Our target was a cupin from Burkholderiales, with this sequence: MDIEAFKRKLIADGYLEIVEKTIEPNHVIDLHSHPYDVRALVLAGSATIACSGEAPRVYQAGDILEVEAGREHTEHYGPDGYSFLVGRRHRG

We started from this 75-residue minibinder: QRRRRRRRLPFEVEMEDRDGRPVTVSFEVDPSGRPYAVFQDGRQRTIVYIPPDARDPEAAGRRAARRAVDSPDPL

The two are predicted to dock like this:
């Protein structure tokens, strides 16, 4: 995956807040939501994301995850930690 | 006629996070000409693109960086 091409696509689609983050191993974030759309590329490690009412999905390096504004979800990060390239699109 | 451009890119400013710790924010332009703010706080690196139509690009970038500096969420 070309990271610069991914960033250009994020910008073109309105995901103008782009964040690169590294998260500690085994981190857990309880059920929550954001007022913005998320589109993220997993750069390293793994994350299990469970949107409310759906089965959990595991995302690994190279995978793209999306969470719509207002969608409740949980986040469980793997034993090796992870790095994300996160694009956020604000609704207004 | 006066132009009121404050600074040419790239440049840096210092901000404080919610805990009062200093954060250096760089204002830069990517290869396609899009302005952005970038900072690093420990292991986290944040890039925030500045809207091209902002009346005051530095102020817009500072607001976007403030939001990103203060955000606790990974996503």
């Amino acid at each position: 995956m070309d990271i610069e091409a991914f960033k250009r696509k994020l910008i073109a689609d309105g995901y103008l807040e782009i964040v690169e983050k590294t998260i500690e191993p085994n981190h857990v974030i309880d059920l929550h939501s954001h007022p913005y759309d998320v589109r993220a590329l997993v750069l390293a490690g793994s994350a299990t994301i469970a949107c409310s009412g759906e089965a959990p999905r595991v995302y690994q390096a190279g995978d793209i995850l999306e969470v719509e504004a207002g969608r409740e979800h949980t986040e469980h990060y793997g034993p090796d930690g992870y790095s994300f390239l996160v694009g956020r699109r604000h609704r207004g | 006629q006066r132009r009121r451009r404050r600074r040419r890119l790239p440049f840096e400013v210092e901000m404080e996070d919610r805990d009062g710790r200093p954060v250096t924010v760089s204002f830069e332009v990517d290869p396609s000409g899009r302005p952005y703010a970038v900072f690093q706080d420990g292991r986290q690196r944040t890039i925030v693109y500045i809207p091209p139509d902002a009346r005051d690009p530095e102020a817009a970038g500072r607001r976007a960086a403030r939001r990103a500096v203060d955000s606790p969420d990974p996503l």

The site had two parts: a target strand running from L16 to T22, and a pocket lined by target V38, L65, E75 and F84, with Y36 and R88 nearby. The binder laid its fourth strand along the first part and put its tail, D73, P74 and L75, into the second.

All the structures and binding effects here were computed, not measured. Each candidate was made from the baseline, meaning the best design up to that point.

## Candidate 1: T46V, D73S, L75I

Binder T46 rested on target V19, D73 hydrogen-bonded to target H32 and H34, and L75 occupied the pocket. Against the target, this variant was predicted to perform on par with the baseline, which stayed. V46 kept its contact, S73 bonded to target E75 instead, and I75 retained the backbone bonds to target Y36 and R88, perhaps preserving the tail's grip.

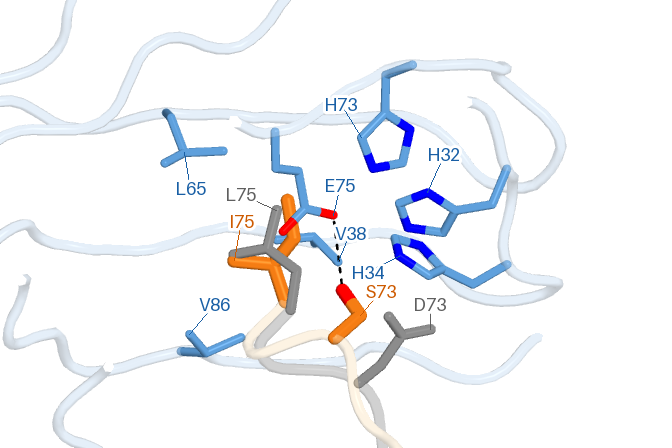
L75I and D73S, with old side chains gray, new ones orange and target residues, including H32, V38 and E75, blue. These views use one predicted model apiece and draw its polar contacts as dashes; the description keeps to bonds found in a majority of the models.

## Candidate 2: R34T, V48P, L75D

R34, on the binder's third strand, had no lasting contact, V48 grazed target E17 and I18, and L75 sat in the pocket. In the prediction, these mutations seemed to hurt binding badly. No reliable pose emerged. Proline may have disrupted the strand, or aspartate may have been unwelcome in a greasy pocket beside target E75.

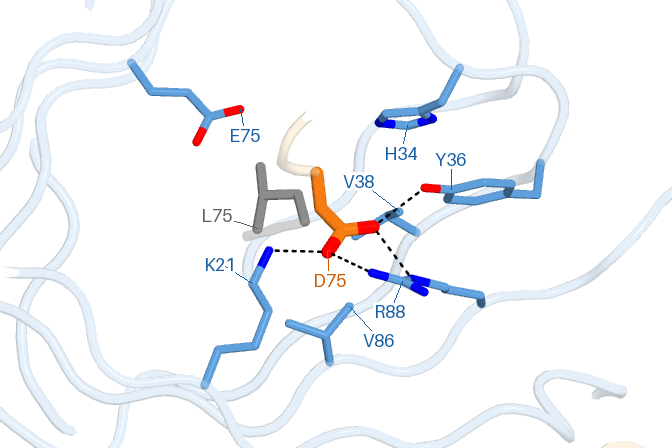
L75D, with target Y36, V38, E75 and R88.

## Candidate 3: R67H, D73H, L75Y

R67, on the binder's helix, hydrogen-bonded to target H90, while D73 met target H32 and H34 and L75 held the pocket. This candidate was predicted to stick about as well as the baseline, and was not kept. Y75 reached further and bonded to target Y82, but H67 lost target H90, so gains and losses may have cancelled.

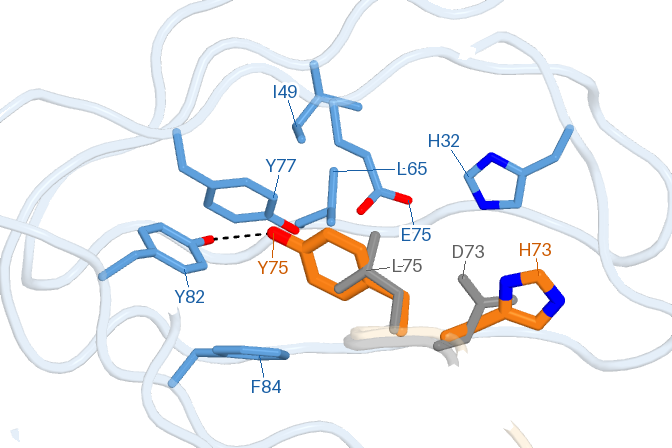
L75Y and D73H, with target H32, Y82 and F84.

## Candidate 4: R43Y, P74A, L75M

Binder loop residue R43 brushed target T22 and E24, P74 lay against target I23 and I29, and L75 was in the pocket. According to the prediction, these mutations made the binder better at holding the target, and it became the baseline. Y43 rested on target T22, A74 made only light contacts, and M75 added target H73. Flexible methionine may have fitted the pocket better, though this candidate alone could not assign credit.

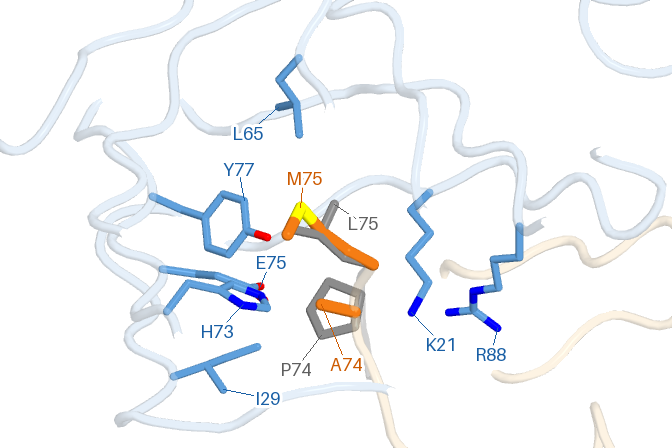
L75M and P74A, with target I29, L65 and H73.

## Candidate 5: D73S

Binder D73 now hydrogen-bonded to target Y36 and, through its backbone, to target K21 and R88. The serine variant was modelled to engage about as tightly as the baseline, so aspartate stayed. S73 kept the backbone bond to target K21 and found target H32, suggesting that the charge was dispensable.

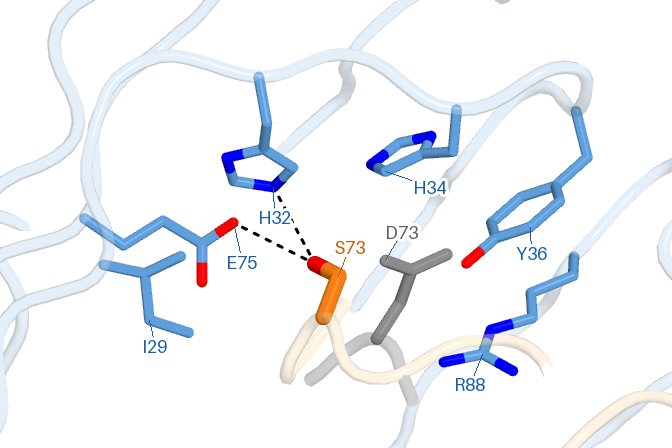
D73S, with target H32, Y36 and R88.

## Candidate 6: Y43R

Binder Y43 lay against target T22. Restoring arginine gave a variant predicted to perform better than the baseline, and we carried it forward. R43 lay against the same threonine, so the contacts did not explain the gain.

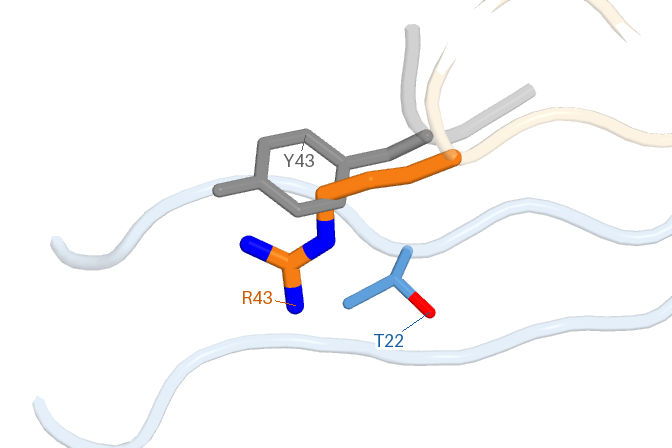
Y43R beside target T22.

## Candidate 7: Y49W

Y49, on the binder's fourth strand, nestled against target I11, L16 and I18, pairing backbones with L16. In the model, tryptophan seemed to hurt binding severely. W49 kept those contacts, although binder Q44 and D73 lost hydrogen bonds elsewhere. The larger ring may have shifted the binder's seating.

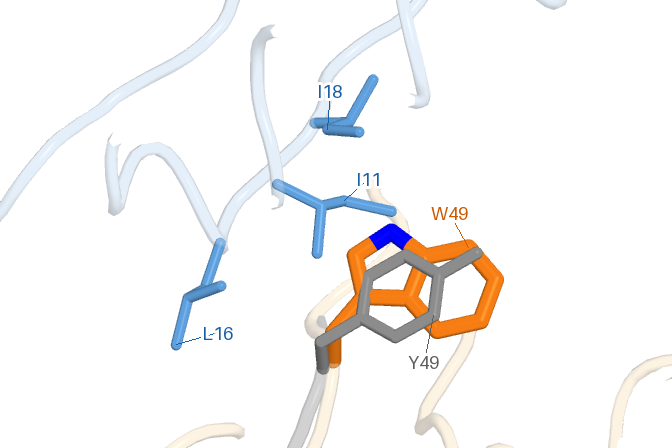
Y49W among target I11, L16 and I18.

## Candidate 8: A68P, D73E, A74I

Binder helix residue A68 grazed target E17, D73 bonded to target K21, Y36 and R88, and A74 sat loosely at the pocket. This candidate was predicted to stick worse than the baseline. I74 gained hydrophobic contacts, including target I23 and F84, but E73 lost the hydrogen bonds. A displaced tail or a proline-strained helix could have outweighed the extra packing.

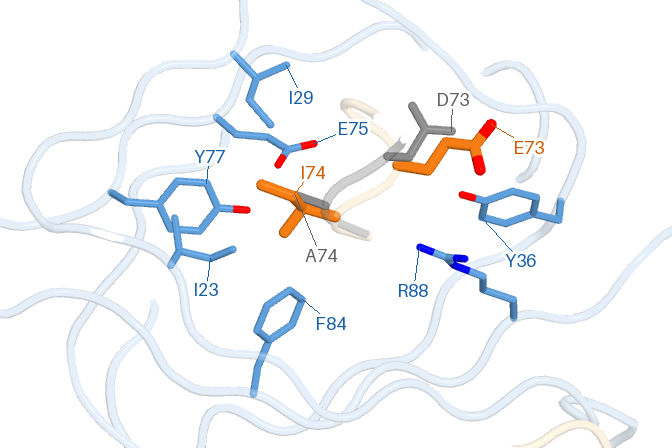
A74I and D73E, with target I23, I29, Y36 and F84.

## Candidate 9: T46A

T46, on the binder's fourth strand, rested on target V19. According to the prediction, alanine made the binder better at holding the target, giving us a new baseline. A46 only skimmed target I18 and V19, but binder S71 gained hydrogen bonds to target E17 and R88, and binder R67 settled against that glutamate. A smaller side chain perhaps let the whole binder sit more comfortably.

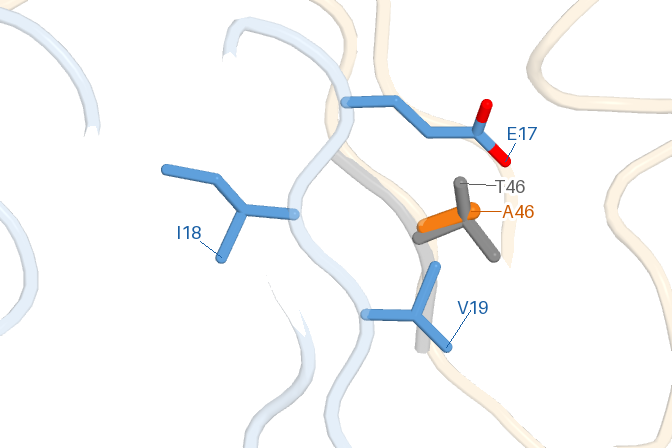
T46A beside target E17, I18 and V19.

## Candidate 10: Y49R

Binder Y49 covered the hydrophobic patch of target I11, L16 and I18. With arginine, the binder was expected to engage far less tightly than the baseline. R49 hardly reached the patch, and the backbone bond to target L16 disappeared. A charged chain was probably a poor substitute for a flat ring on this surface.

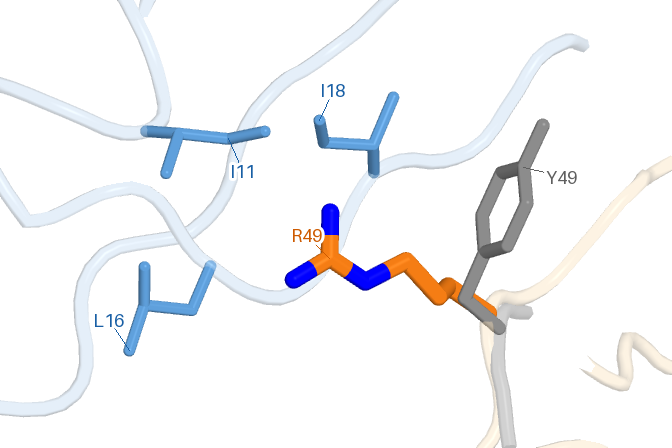
Y49R near target I11, L16 and I18, with the old binder laid onto the new pose.

## Candidate 11: I50V, D73E, M75L

Binder loop residue I50 had no stable contact, D73's backbone bonded to target K21, and M75 filled the pocket out to target I49, V67 and H73. This variant performed far worse than the baseline in the prediction. V50 stayed uninvolved and E73 kept its bond, while L75 touched target F84 but lost target I49, V67 and H73. Either tail mutation could have been responsible.

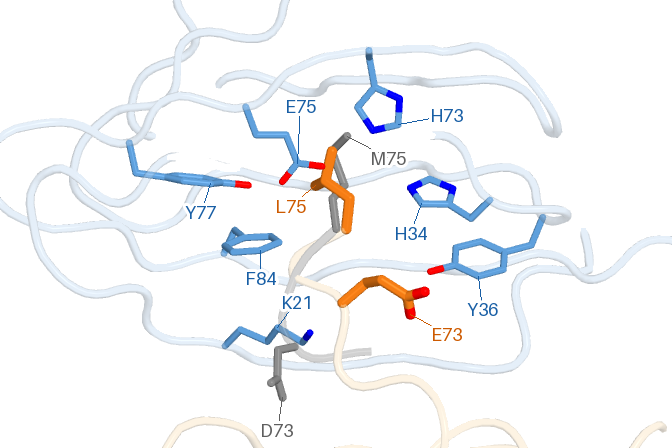
M75L and D73E, with target K21, H73 and F84.

## Candidate 12: D73E

Here binder D73, with its backbone bond to target K21, changed alone. The mutation seemed to hurt predicted binding greatly. That bond survived, but binder R67 and S71 let go of target E17, and binder R34 of target I11. Since serine had been tolerated on an earlier baseline, the trouble may have been carrying the charge on a longer arm.

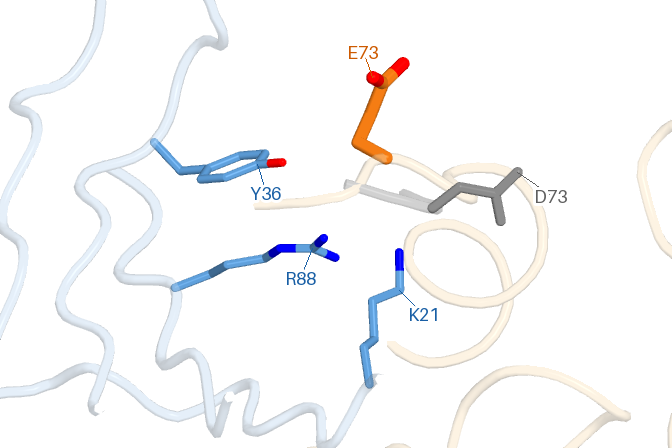
D73E, with target K21, Y36 and R88.

## Candidate 13: M75L

Binder M75 touched target V38, I49, L65, V67, H73 and E75. With leucine as the only change, the binder was predicted to stick far worse than the baseline. L75 kept the backbone bonds but again traded target I49, V67 and H73 for F84. Methionine's longer, unbranched chain apparently suited this pocket better.

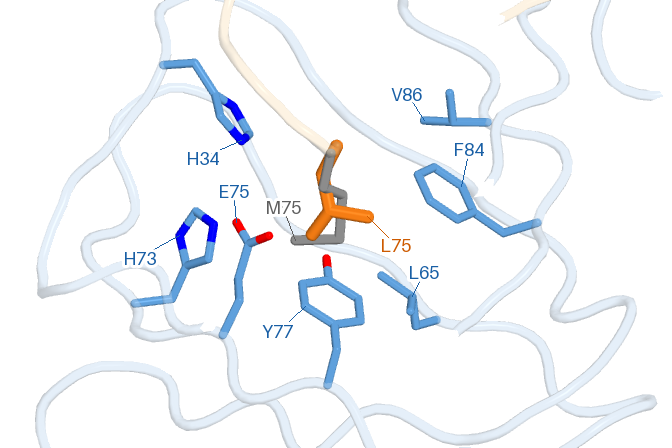
M75L among target L65, H73 and F84.

## Candidate 14: S71W

S71, in the binder's tail, hydrogen-bonded to target E17 and R88. According to the prediction, tryptophan made the binder much worse at holding the target. W71 leaned on target P35 and Y36 instead, which presumably could not replace a small hydroxyl bridging charged side chains.

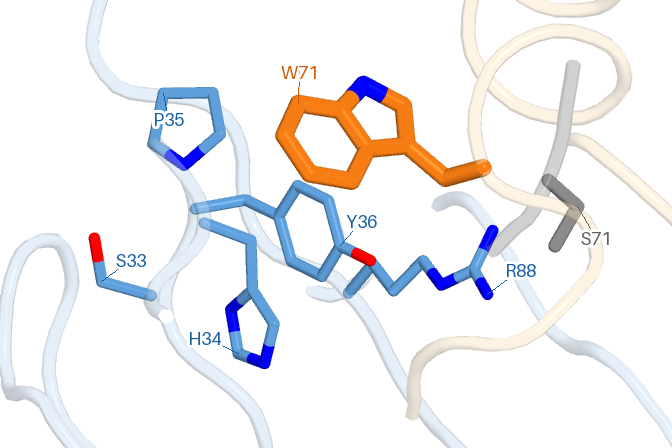
S71W near target P35, Y36 and R88, with the old binder laid onto the new pose.

## Candidate 15: P72D

Binder P72 lay against target Y36 and R88, with a backbone bond to the arginine. The aspartate variant was computed to engage less tightly than the baseline. D72 held no lasting contact, despite its charge complementing target R88. Proline's ring probably supplied both packing and stiffness.

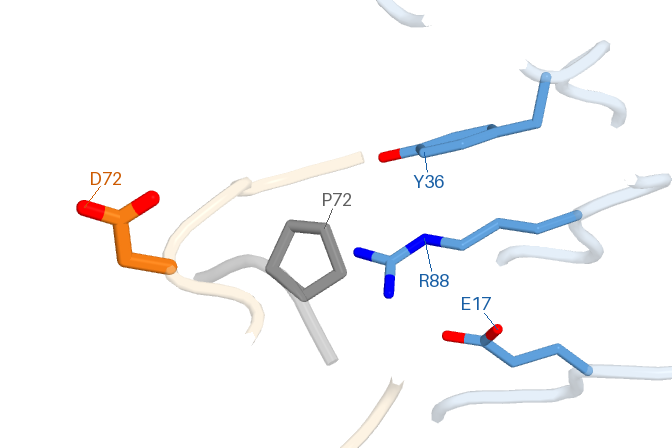
P72D, with target E17, Y36 and R88.

## Candidate 16: I47E, D73E, M75L

Binder I47 paired backbones with target I18, D73 bonded to target K21, and M75 filled the pocket. This variant was predicted to perform on par with the baseline, which remained in place. E47 kept the pairing and added a salt bridge to target K7. That may have offset two individually costly tail mutations, but I47E was never tried alone.

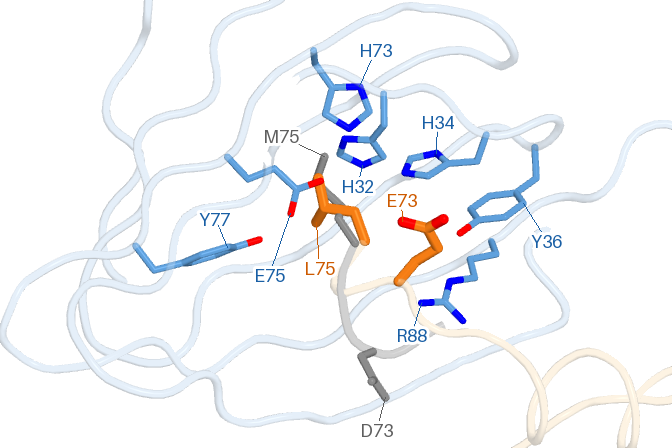
M75L and D73E, with target H34, Y36, H73 and R88.

## Candidate 17: Y49F

Binder Y49 sat on target I11, L16 and I18, its backbone paired with L16. Removing just the hydroxyl seemed to hurt modelled binding sharply. F49 moved onto target K7, I18 and L85, and paired with I18 instead. This suggested that the strand had slipped, though the contacts did not show why the hydroxyl mattered.

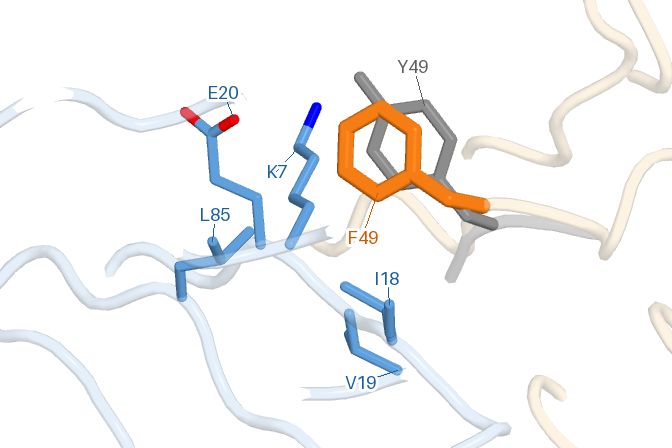
Y49F near target K7, I18 and L85, with the old binder laid onto the new pose.

## Candidate 18: I47P

Binder I47 held target I18 backbone to backbone. The binder bearing proline was predicted to stick far worse than the baseline. It found no dependable placement. Proline lacks the backbone amide hydrogen, so it probably broke the strand pairing.

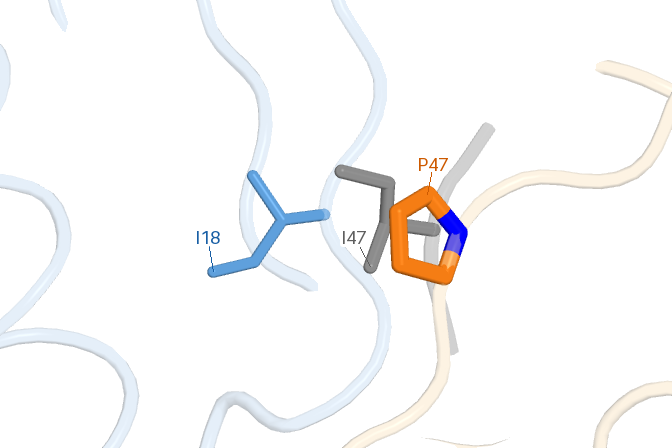
I47P beside target I18.

## Candidate 19: Y49V

The ring of binder Y49 spanned target I11, L16 and I18. According to the prediction, valine made the binder far worse at holding the target. V49 kept the backbone bond and touched target I11 and L16, but lost I18. It was likely too short to cover the patch.

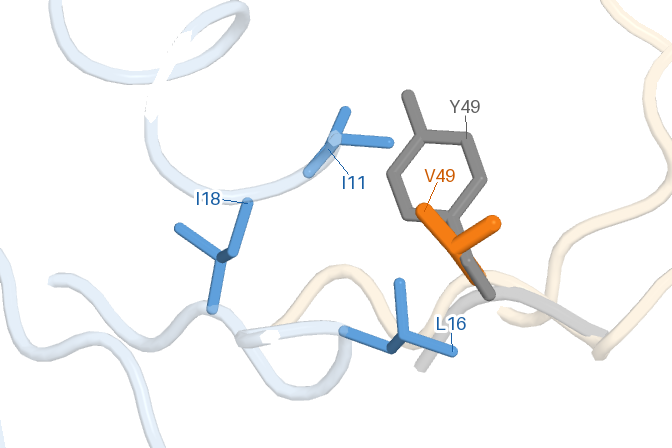
Y49V among target I11, L16 and I18.

## What the predictions favored

The best design overall was candidate 9, which carried T46A, P74A and L75M and was predicted to bind far better than the start: QRRRRRRRLPFEVEMEDRDGRPVTVSFEVDPSGRPYAVFQDGRQRAIVYIPPDARDPEAAGRRAARRAVDSPDAM

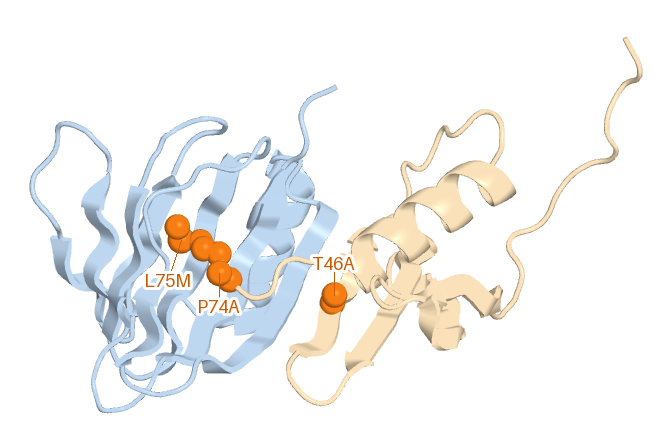
The whole final complex, with the target pale blue, the binder pale orange and side chains that differ from the start as orange spheres.

So what did this target want? First, the predictions favored a binder strand whose positions 45, 47 and 49 paired backbones with target E20, I18 and L16. They preferred a small alanine at 46 and tyrosine at 49, where tryptophan, phenylalanine, valine and arginine all fared much worse. Glutamate at 47 remained an unproven lead.

Second, they favored a tail anchored by its backbone to target K21, Y36 and R88. That meant serine at binder position 71 for hydrogen bonding, proline at 72 for packing, a short polar residue at 73, and methionine at 75 reaching into the pocket. Alanine at 74 came along, though its own contribution was never isolated.

The things to avoid, by these predictions, were proline in the pairing strand, bulk at 71, aspartate at 72 and probably at 75, and, without compensation elsewhere, glutamate at 73 or leucine in place of that methionine.